Side-chain replacements in a minibinder for a Phyllobacteriaceae N-acetyltransferase

The target is an N-acetyltransferase from Phyllobacteriaceae.

Target sequence: MPEPETIRIDDLRDRPDRVPDVADRIWTAWWRDAGVSLEDLTALVHDGLGPSVVPSTFVAHRGERFAGTASIIAHDMDARPNYSPWVAAVWVEAEHRGCGVGSRLVRHVSDFAFAAGITRLYLYCEPSKASFYEGLGWLRIEADVEGNDIFVLDA

Starting binder sequence: SETPPARLLEALVESIAADEEADDDEIERRIRRTVREHGDRDMRRLLNSWYVEIVERQVARAREERRRQ

Modelled complex:
């Protein structure tokens, strides 16, 4: 029997060849209709590869195929400027959904942040995604902030 | 009334670029205010650290272009 393909999570700093894939997926999912150019978003993702813990971006592979991405950023909700930092831009390729890629990305990002001394992470999502994050141990602290729920994870 | 996101971004960048005295803190404040007051619900959900940095890049380019003209 063939073994299932393993999921590997890499810091994008160690795989800068994946910057175009990350930028393309994030842009297509969230930014194209806002008038943001793919070029500007690509440059931003590239510039986020500096030494600071925040921002950071991670990529998932199954075998040698790009499978998804997730990031840590300083601010993700203007309505809550005092919450920082945030897990954001969680994206999983359609052909790799339902295989644990998303949960591996989110766990890796949180472990990375906590190892670096961050004590609380935030995220927001549509209510339809709430059970996914609750299953990973995230706790809903606010509901219906501009149509999204806010979750935390403590170290 | 709400402005389409791409037009809001264009107008925001042009307005800020015309004011070369605005520093980064003022630019960020204008971005947040404009999106809160004139953006639709979807646009307001995009207002994050990345959006602010993208606008700042566009302002810098627009300022450079205006100086050449």
């Amino acid at each position: 029997m063939p073994e299932p393909e393993t999921i590997r999570i890499d810091d994008l700093r160690d795989r800068p060849d994946r910057v175009p894939d990350v930028a393309d997926r994030i842009w297509t999912a969230w930014w194209r209709d806002a008038g943001v150019s793919l070029e500007d978003l690509t440059a931003l993702v590239h510039d986020g590869l500096g030494p600071s813990v925040v921002p950071s971006t991670f990529v998932a592979h199954r075998g040698e195929r790009f499978a998804g991405t997730a990031s840590i950023i300083a601010h993700d909700m203007d309505a809550r400027p005092n919450y920082s930092p945030w897990v954001a831009a969680v994206w999983v390729e359609a052909e790799h959904r339902g295989c644990g890629v998303g949960s591996r990305l989110v766990r890796h990002v949180s472990d990375f942040a906590f190892a670096a001394g961050i004590t609380r992470l935030y995220l927001y999502c549509e209510p339809s995604k709430a059970s996914f994050y609750e299953g990973l141990g995230w706790l809903r602290i606010e509901a219906d902030v501009e149509g999204n729920d806010i979750f935390v994870l403590d170290a | 009334s709400e402005t389409p996101p791409a037009r809001l971004l264009e107008a925001l960048v042009e307005s800020i670029a015309a004011d070369e005295e605005a520093d980064d803190d003022e630019i960020e404040r204008r971005i947040r205010r404009t999106v809160r007051e004139h953006g639709d619900r979807d646009m307001r959900r995009l207002l994050n650290s990345w959006y602010v940095e993208i606008v700042e890049r566009q302002v810098a380019r627009a300022r450079e272009e205006r100086r050449r003209q």

All structures and binding outcomes described here are computed predictions, not measurements.

The first design, W50→F, alters a tryptophan in binder helix 4 that lies against target I26, W31, L44, S71, I73 and A89. The variant's predicted grip on the target loosens. Phenylalanine reaches only W31, L44 and I73, and binder N48 also loses touch with I73. The smaller ring probably underfills this largely hydrophobic pocket.

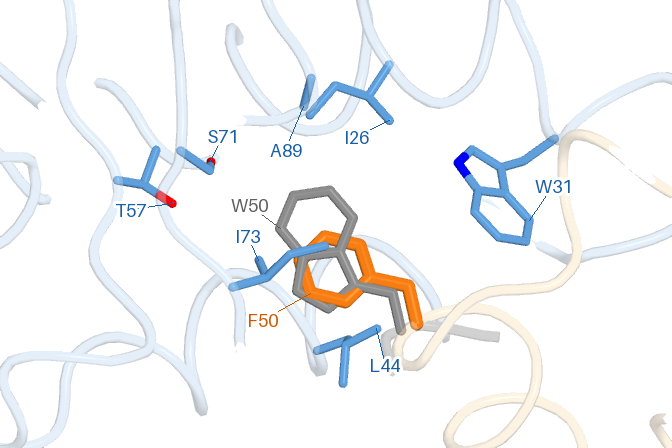
W50→F, with the old side chain in gray, the new one in orange and target residues including I26, W31, L44 and I73 in blue. The close-ups each come from a single predicted structure, whose polar contacts are dashed; a bond that most other predictions lack is treated as absent in the text.

I54→W changes a helix 4 residue that rests on target W31, V36 and L44. Swapped into the incumbent, still the starting sequence, it severely impairs predicted binding. The tryptophan leaves W31 and L44, lying against G35, V36 and D40 and hydrogen-bonding to D40. Binder P5, L9 and L46 lose or exchange contacts, suggesting that the ring is too large and shifts the binder.

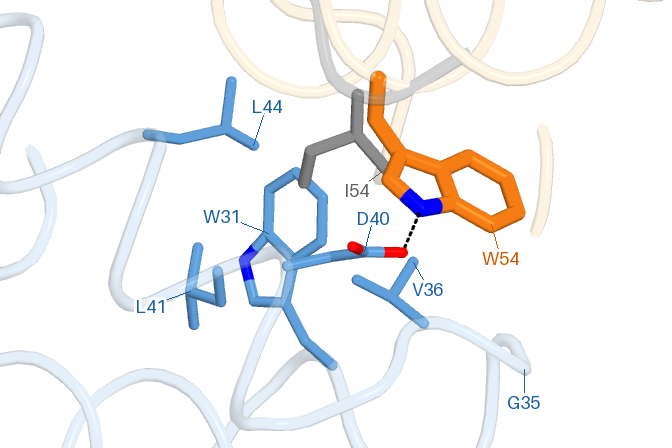
I54→W near target W31, G35, V36, D40 and L44.

R32→M replaces an arginine in helix 2 that forms a salt bridge with target D78. Following this replacement, the binder is predicted to bind more weakly. Methionine only grazes D78, and the loss of positive charge beside this acidic loop is the likely cost.

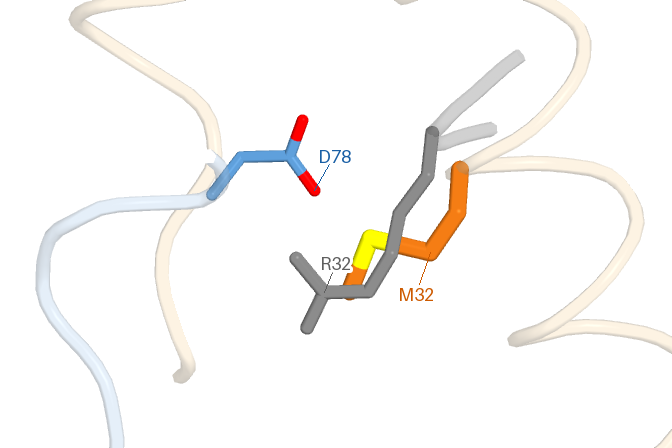
R32→M near target D78.

L47→D falls in the binder loop between helices 3 and 4, where leucine leans on target D78. The modelled grip loosens greatly. The aspartate still touches D78 and hydrogen-bonds to its backbone, but brings like charges together, while binder R45 loses its hydrogen bonds to target Y124 and E146. The site seems to prefer a nonpolar group, and repulsion may add to the penalty.

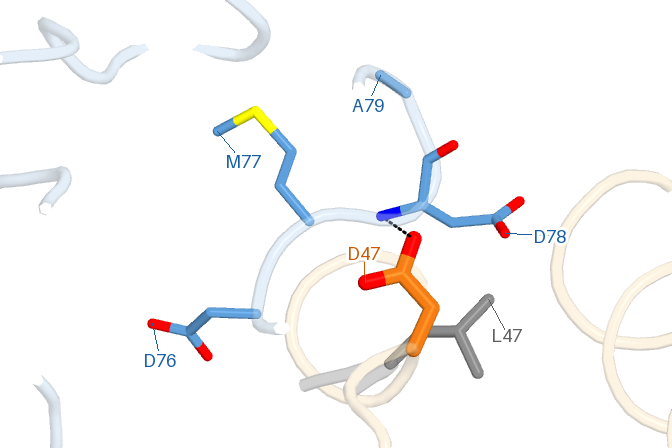
L47→D beside target D76, M77, D78 and A79.

R45→K concerns a helix 3 arginine that hydrogen-bonds to target Y124 through the backbone, and also to the backbone of target E146. Introduced into the incumbent, it does not appreciably alter predicted binding, and arginine stays. Lysine keeps these bonds, so the guanidinium group appears unnecessary.

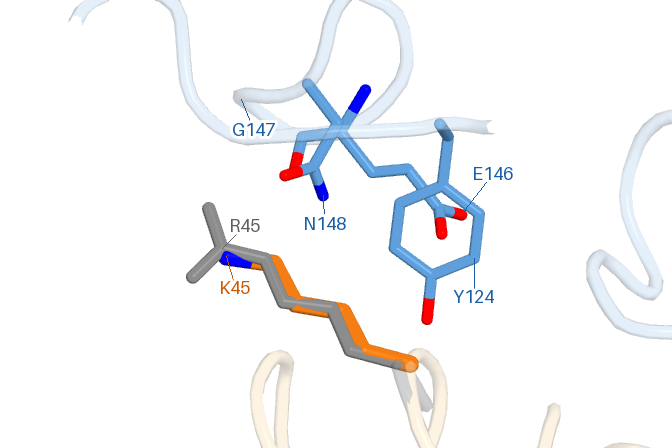
R45→K near target Y124, E146, G147 and N148.

S49→H changes a serine at the start of helix 4 that hydrogen-bonds to the backbone of target H75 through both its main chain and its side chain. With this replacement, the binder is expected to bind far more weakly. Only the main-chain bond survives. The small hydroxyl probably fits against the target backbone in a way that a bulky imidazole cannot.

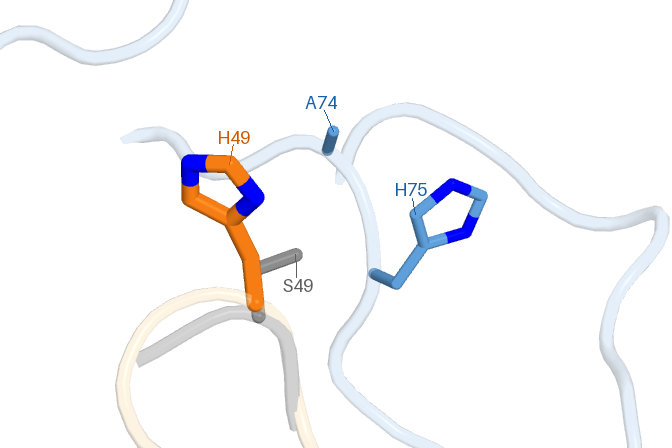
S49→H beside target A74 and H75.

L47→E returns to the loop leucine resting on target D78. The variant's computed hold on the target slackens sharply. No reliable bound arrangement emerges, so its contacts cannot be read, but the result agrees with aspartate in suggesting that a polar, acidic group suits this site poorly.

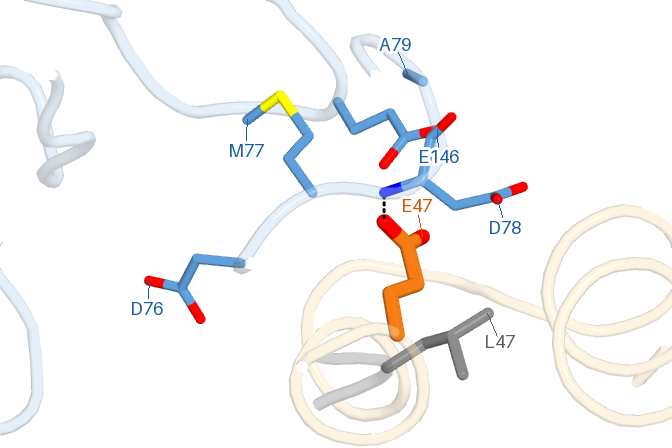
L47→E near target D76, D78 and E146.

P5→Q replaces a proline in helix 1 that touches target A34. Placed in the incumbent, it boosts predicted binding and is carried forward. Glutamine keeps the A34 contact, binder T3 now meets target D33 and hydrogen-bonds to its backbone, and binder R41 reaches target E146. Removing the rigid proline may let the N-terminus settle closer to the target.

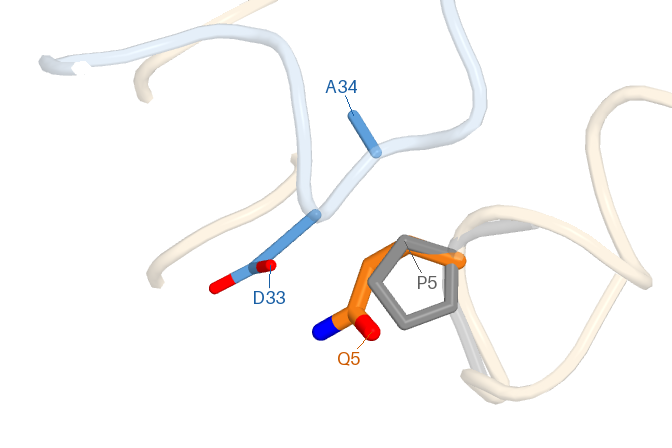
P5→Q beside target D33 and A34.

Q58→L alters a helix 4 glutamine that hydrogen-bonds to target D40. Following this replacement, the binder is predicted to bind more strongly, and P5→Q/Q58→L becomes the incumbent. Leucine gives up the hydrogen bond and scarcely reaches D40, so the contacts do not explain the gain. Its strong preference for helices is one possible contribution.

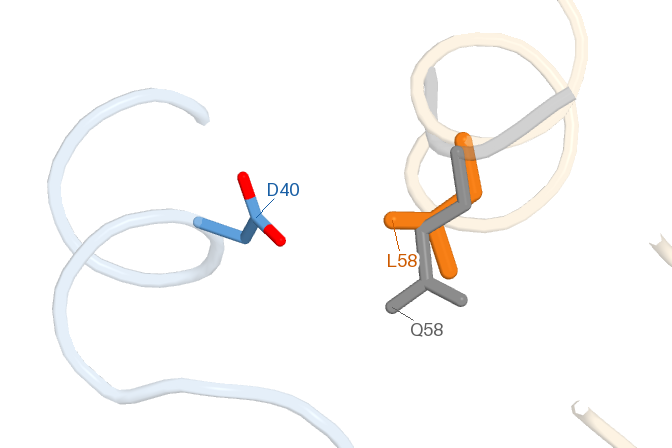
Q58→L near target D40.

L47→A shortens the loop leucine that lies on target D78. The predicted grip loosens, though less drastically than with the acidic residues. Alanine makes little contact with D78, which suggests that leucine's nonpolar bulk is useful in itself.

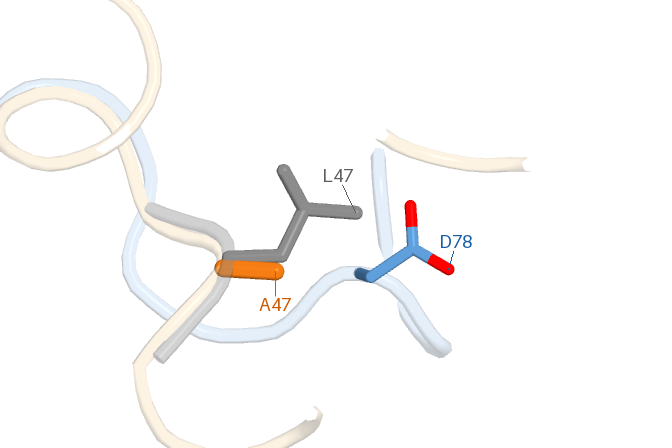
L47→A near target D78.

I54→L rearranges the branching of the side chain set against target W31, V36 and L44. Swapped into the incumbent, it leaves modelled binding about the same and is not adopted. Leucine keeps those contacts and adds target D40 and L41. A similarly sized aliphatic group apparently serves equally well, and the extra contacts bring no evident benefit.

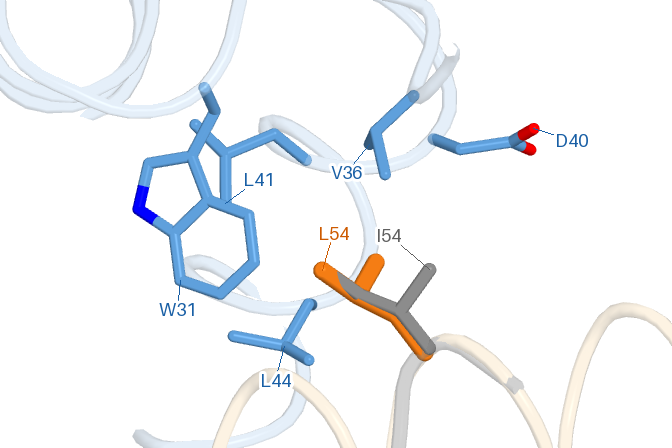
I54→L among target W31, V36, D40, L41 and L44.

E53→A trims a helix 4 glutamate that rests against target L44. After this replacement, the binder is expected to bind about as strongly as before, and glutamate stays. Alanine hardly touches L44, so the original contact probably contributes little.

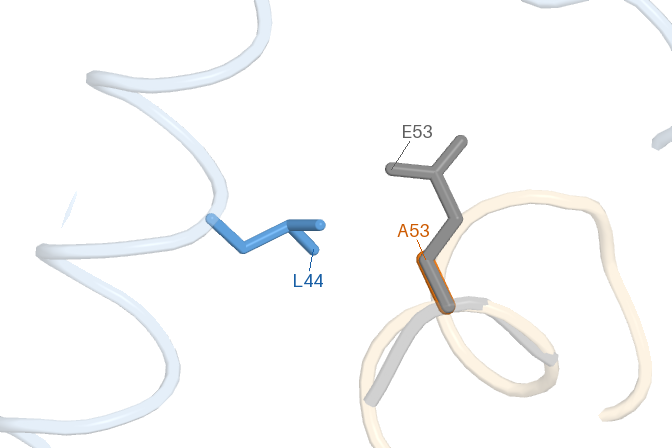
E53→A near target L44.

R32→K revisits the helix 2 arginine paired with target D78. The predicted grip neither tightens nor loosens appreciably, and arginine is retained. Like methionine, lysine makes only marginal contact with D78, yet it carries no clear penalty. Positive charge near the acidic loop may therefore matter more than the particular salt bridge.

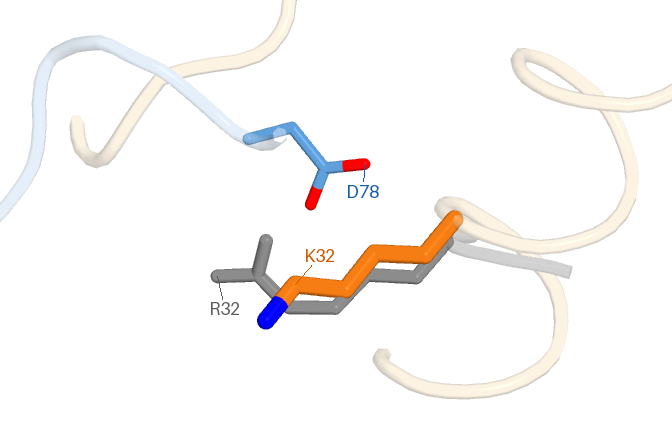
R32→K near target D78.

T3→S removes a methyl group from an N-terminal threonine that touches target D33 and hydrogen-bonds to its backbone. Made in the incumbent, the change does not noticeably alter computed binding and is not kept. Serine preserves the hydrogen bond but loses the packing contact, so the methyl group seems dispensable.

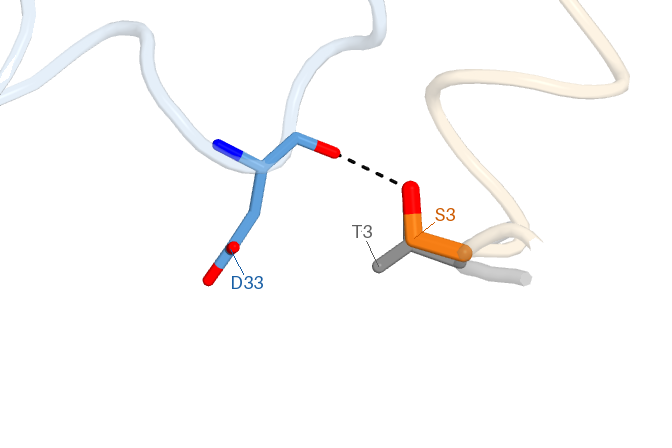
T3→S beside target D33.

L47→Q puts a neutral amide in place of the leucine lying against target D78. Following this replacement, the binder is predicted to bind much more weakly. Glutamine still touches D78, and binder R32 gains packing there, so the contacts alone do not account for the loss. Since an uncharged residue also fares badly, repulsion cannot be the whole explanation at this position; polarity itself seems unwelcome.

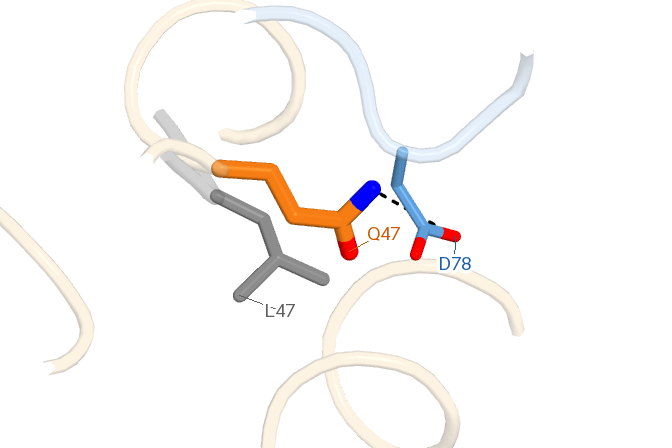
L47→Q beside target D78.

S1→G changes the binder's first residue, which has no stable contact with the target. The modelled grip is essentially unchanged, and serine stays. Glycine likewise makes no lasting contact, as expected for a chain end outside the interface.

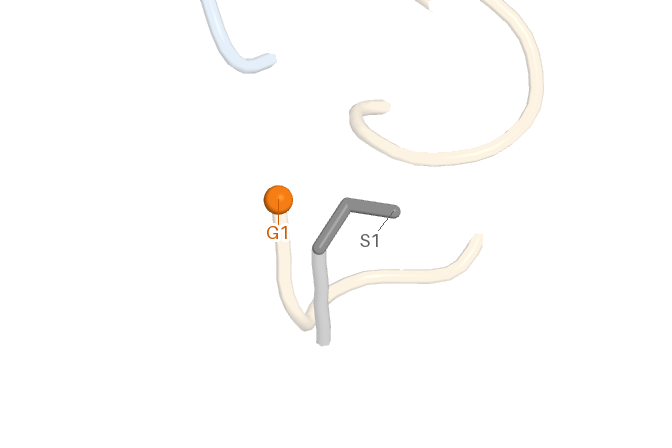
S1→G, with no target residue close enough to be drawn.

A6→W enlarges a helix 1 alanine that only brushes target D33, A34 and G35. Swapped into the incumbent, it greatly impairs predicted binding. Tryptophan lies against G35, while binder T3 loses its packing on target D33 and binder R44 loses a salt bridge with target E146. The ring probably wedges the binder away from a surface that leaves little room.

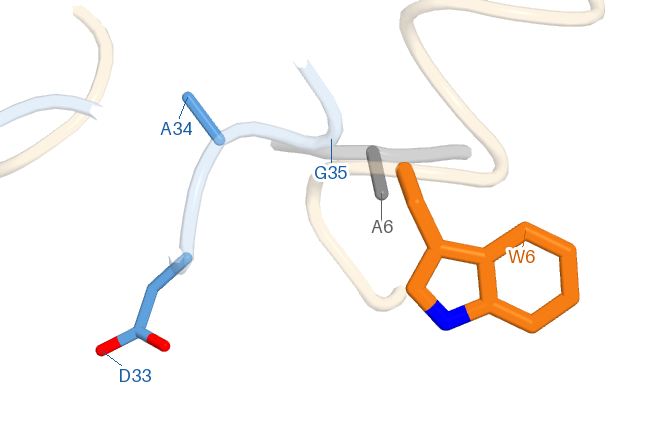
A6→W beside target D33, A34 and G35.

I54→V shortens the isoleucine that meets target W31, V36 and L44. With valine, the binder is expected to bind about as strongly as before, and isoleucine is retained. All of these contacts persist. Together with the leucine and tryptophan variants, this suggests a site that accepts modest aliphatic side chains but not a large ring.

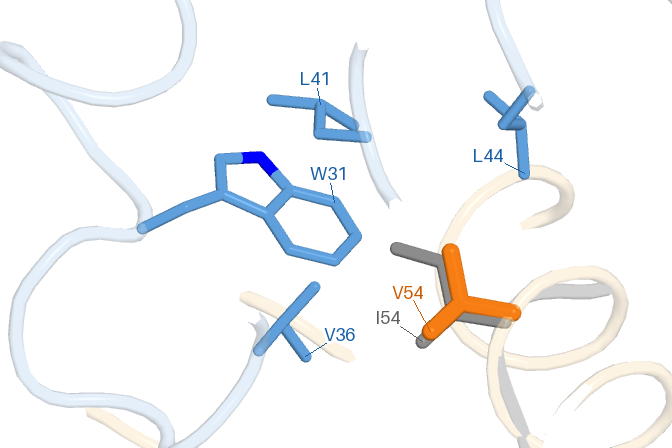
I54→V among target W31, V36, L41 and L44.

The best design overall is P5→Q/Q58→L. It is predicted to bind far better than the starting binder, and its interface is modelled with confidence.

Final binder sequence: SETPQARLLEALVESIAADEEADDDEIERRIRRTVREHGDRDMRRLLNSWYVEIVERLVARAREERRRQ

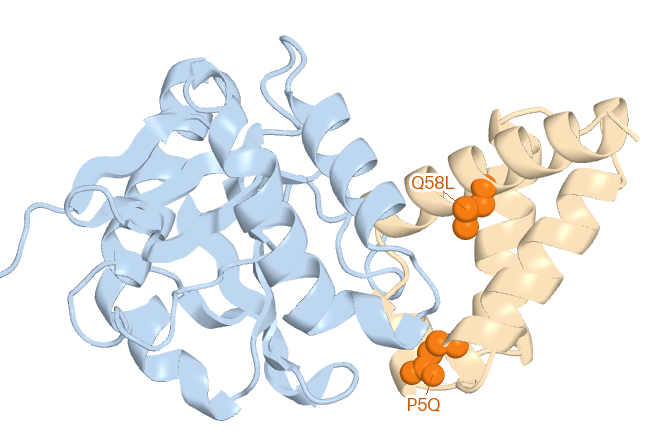
The whole final complex, with the target in pale blue, the binder in pale orange and the side chains that differ from the start as orange spheres.

The predictions favor an interface centered on binder helix 4 and the loop before it. Position 50 prefers tryptophan to phenylalanine in the pocket formed by target I26, W31, L44, S71, I73 and A89. Position 54 takes isoleucine, leucine or valine against target W31, V36 and L44. Position 49 favors a small serine bonded to the backbone of target H75, and position 47 favors leucine, even though its partner, target D78, is charged.

Around this core, the predictions favor basic residues facing the target's acidic surface. Arginine or lysine serves at binder positions 32 and 45. Binder R36, R44, R57 and R61 form salt bridges with target D78, E146, D47 and D40, respectively, although their contributions are untested. At the edges, glutamine is preferred to proline at binder position 5 and leucine to glutamine at 58, while positions 1, 3 and 53 tolerate the smaller residues tried. The changes to avoid, by these predictions, are bulky rings at binder positions 6, 49 and 54, a smaller ring at 50, polar or very short side chains at 47, and loss of the positive charge at 32.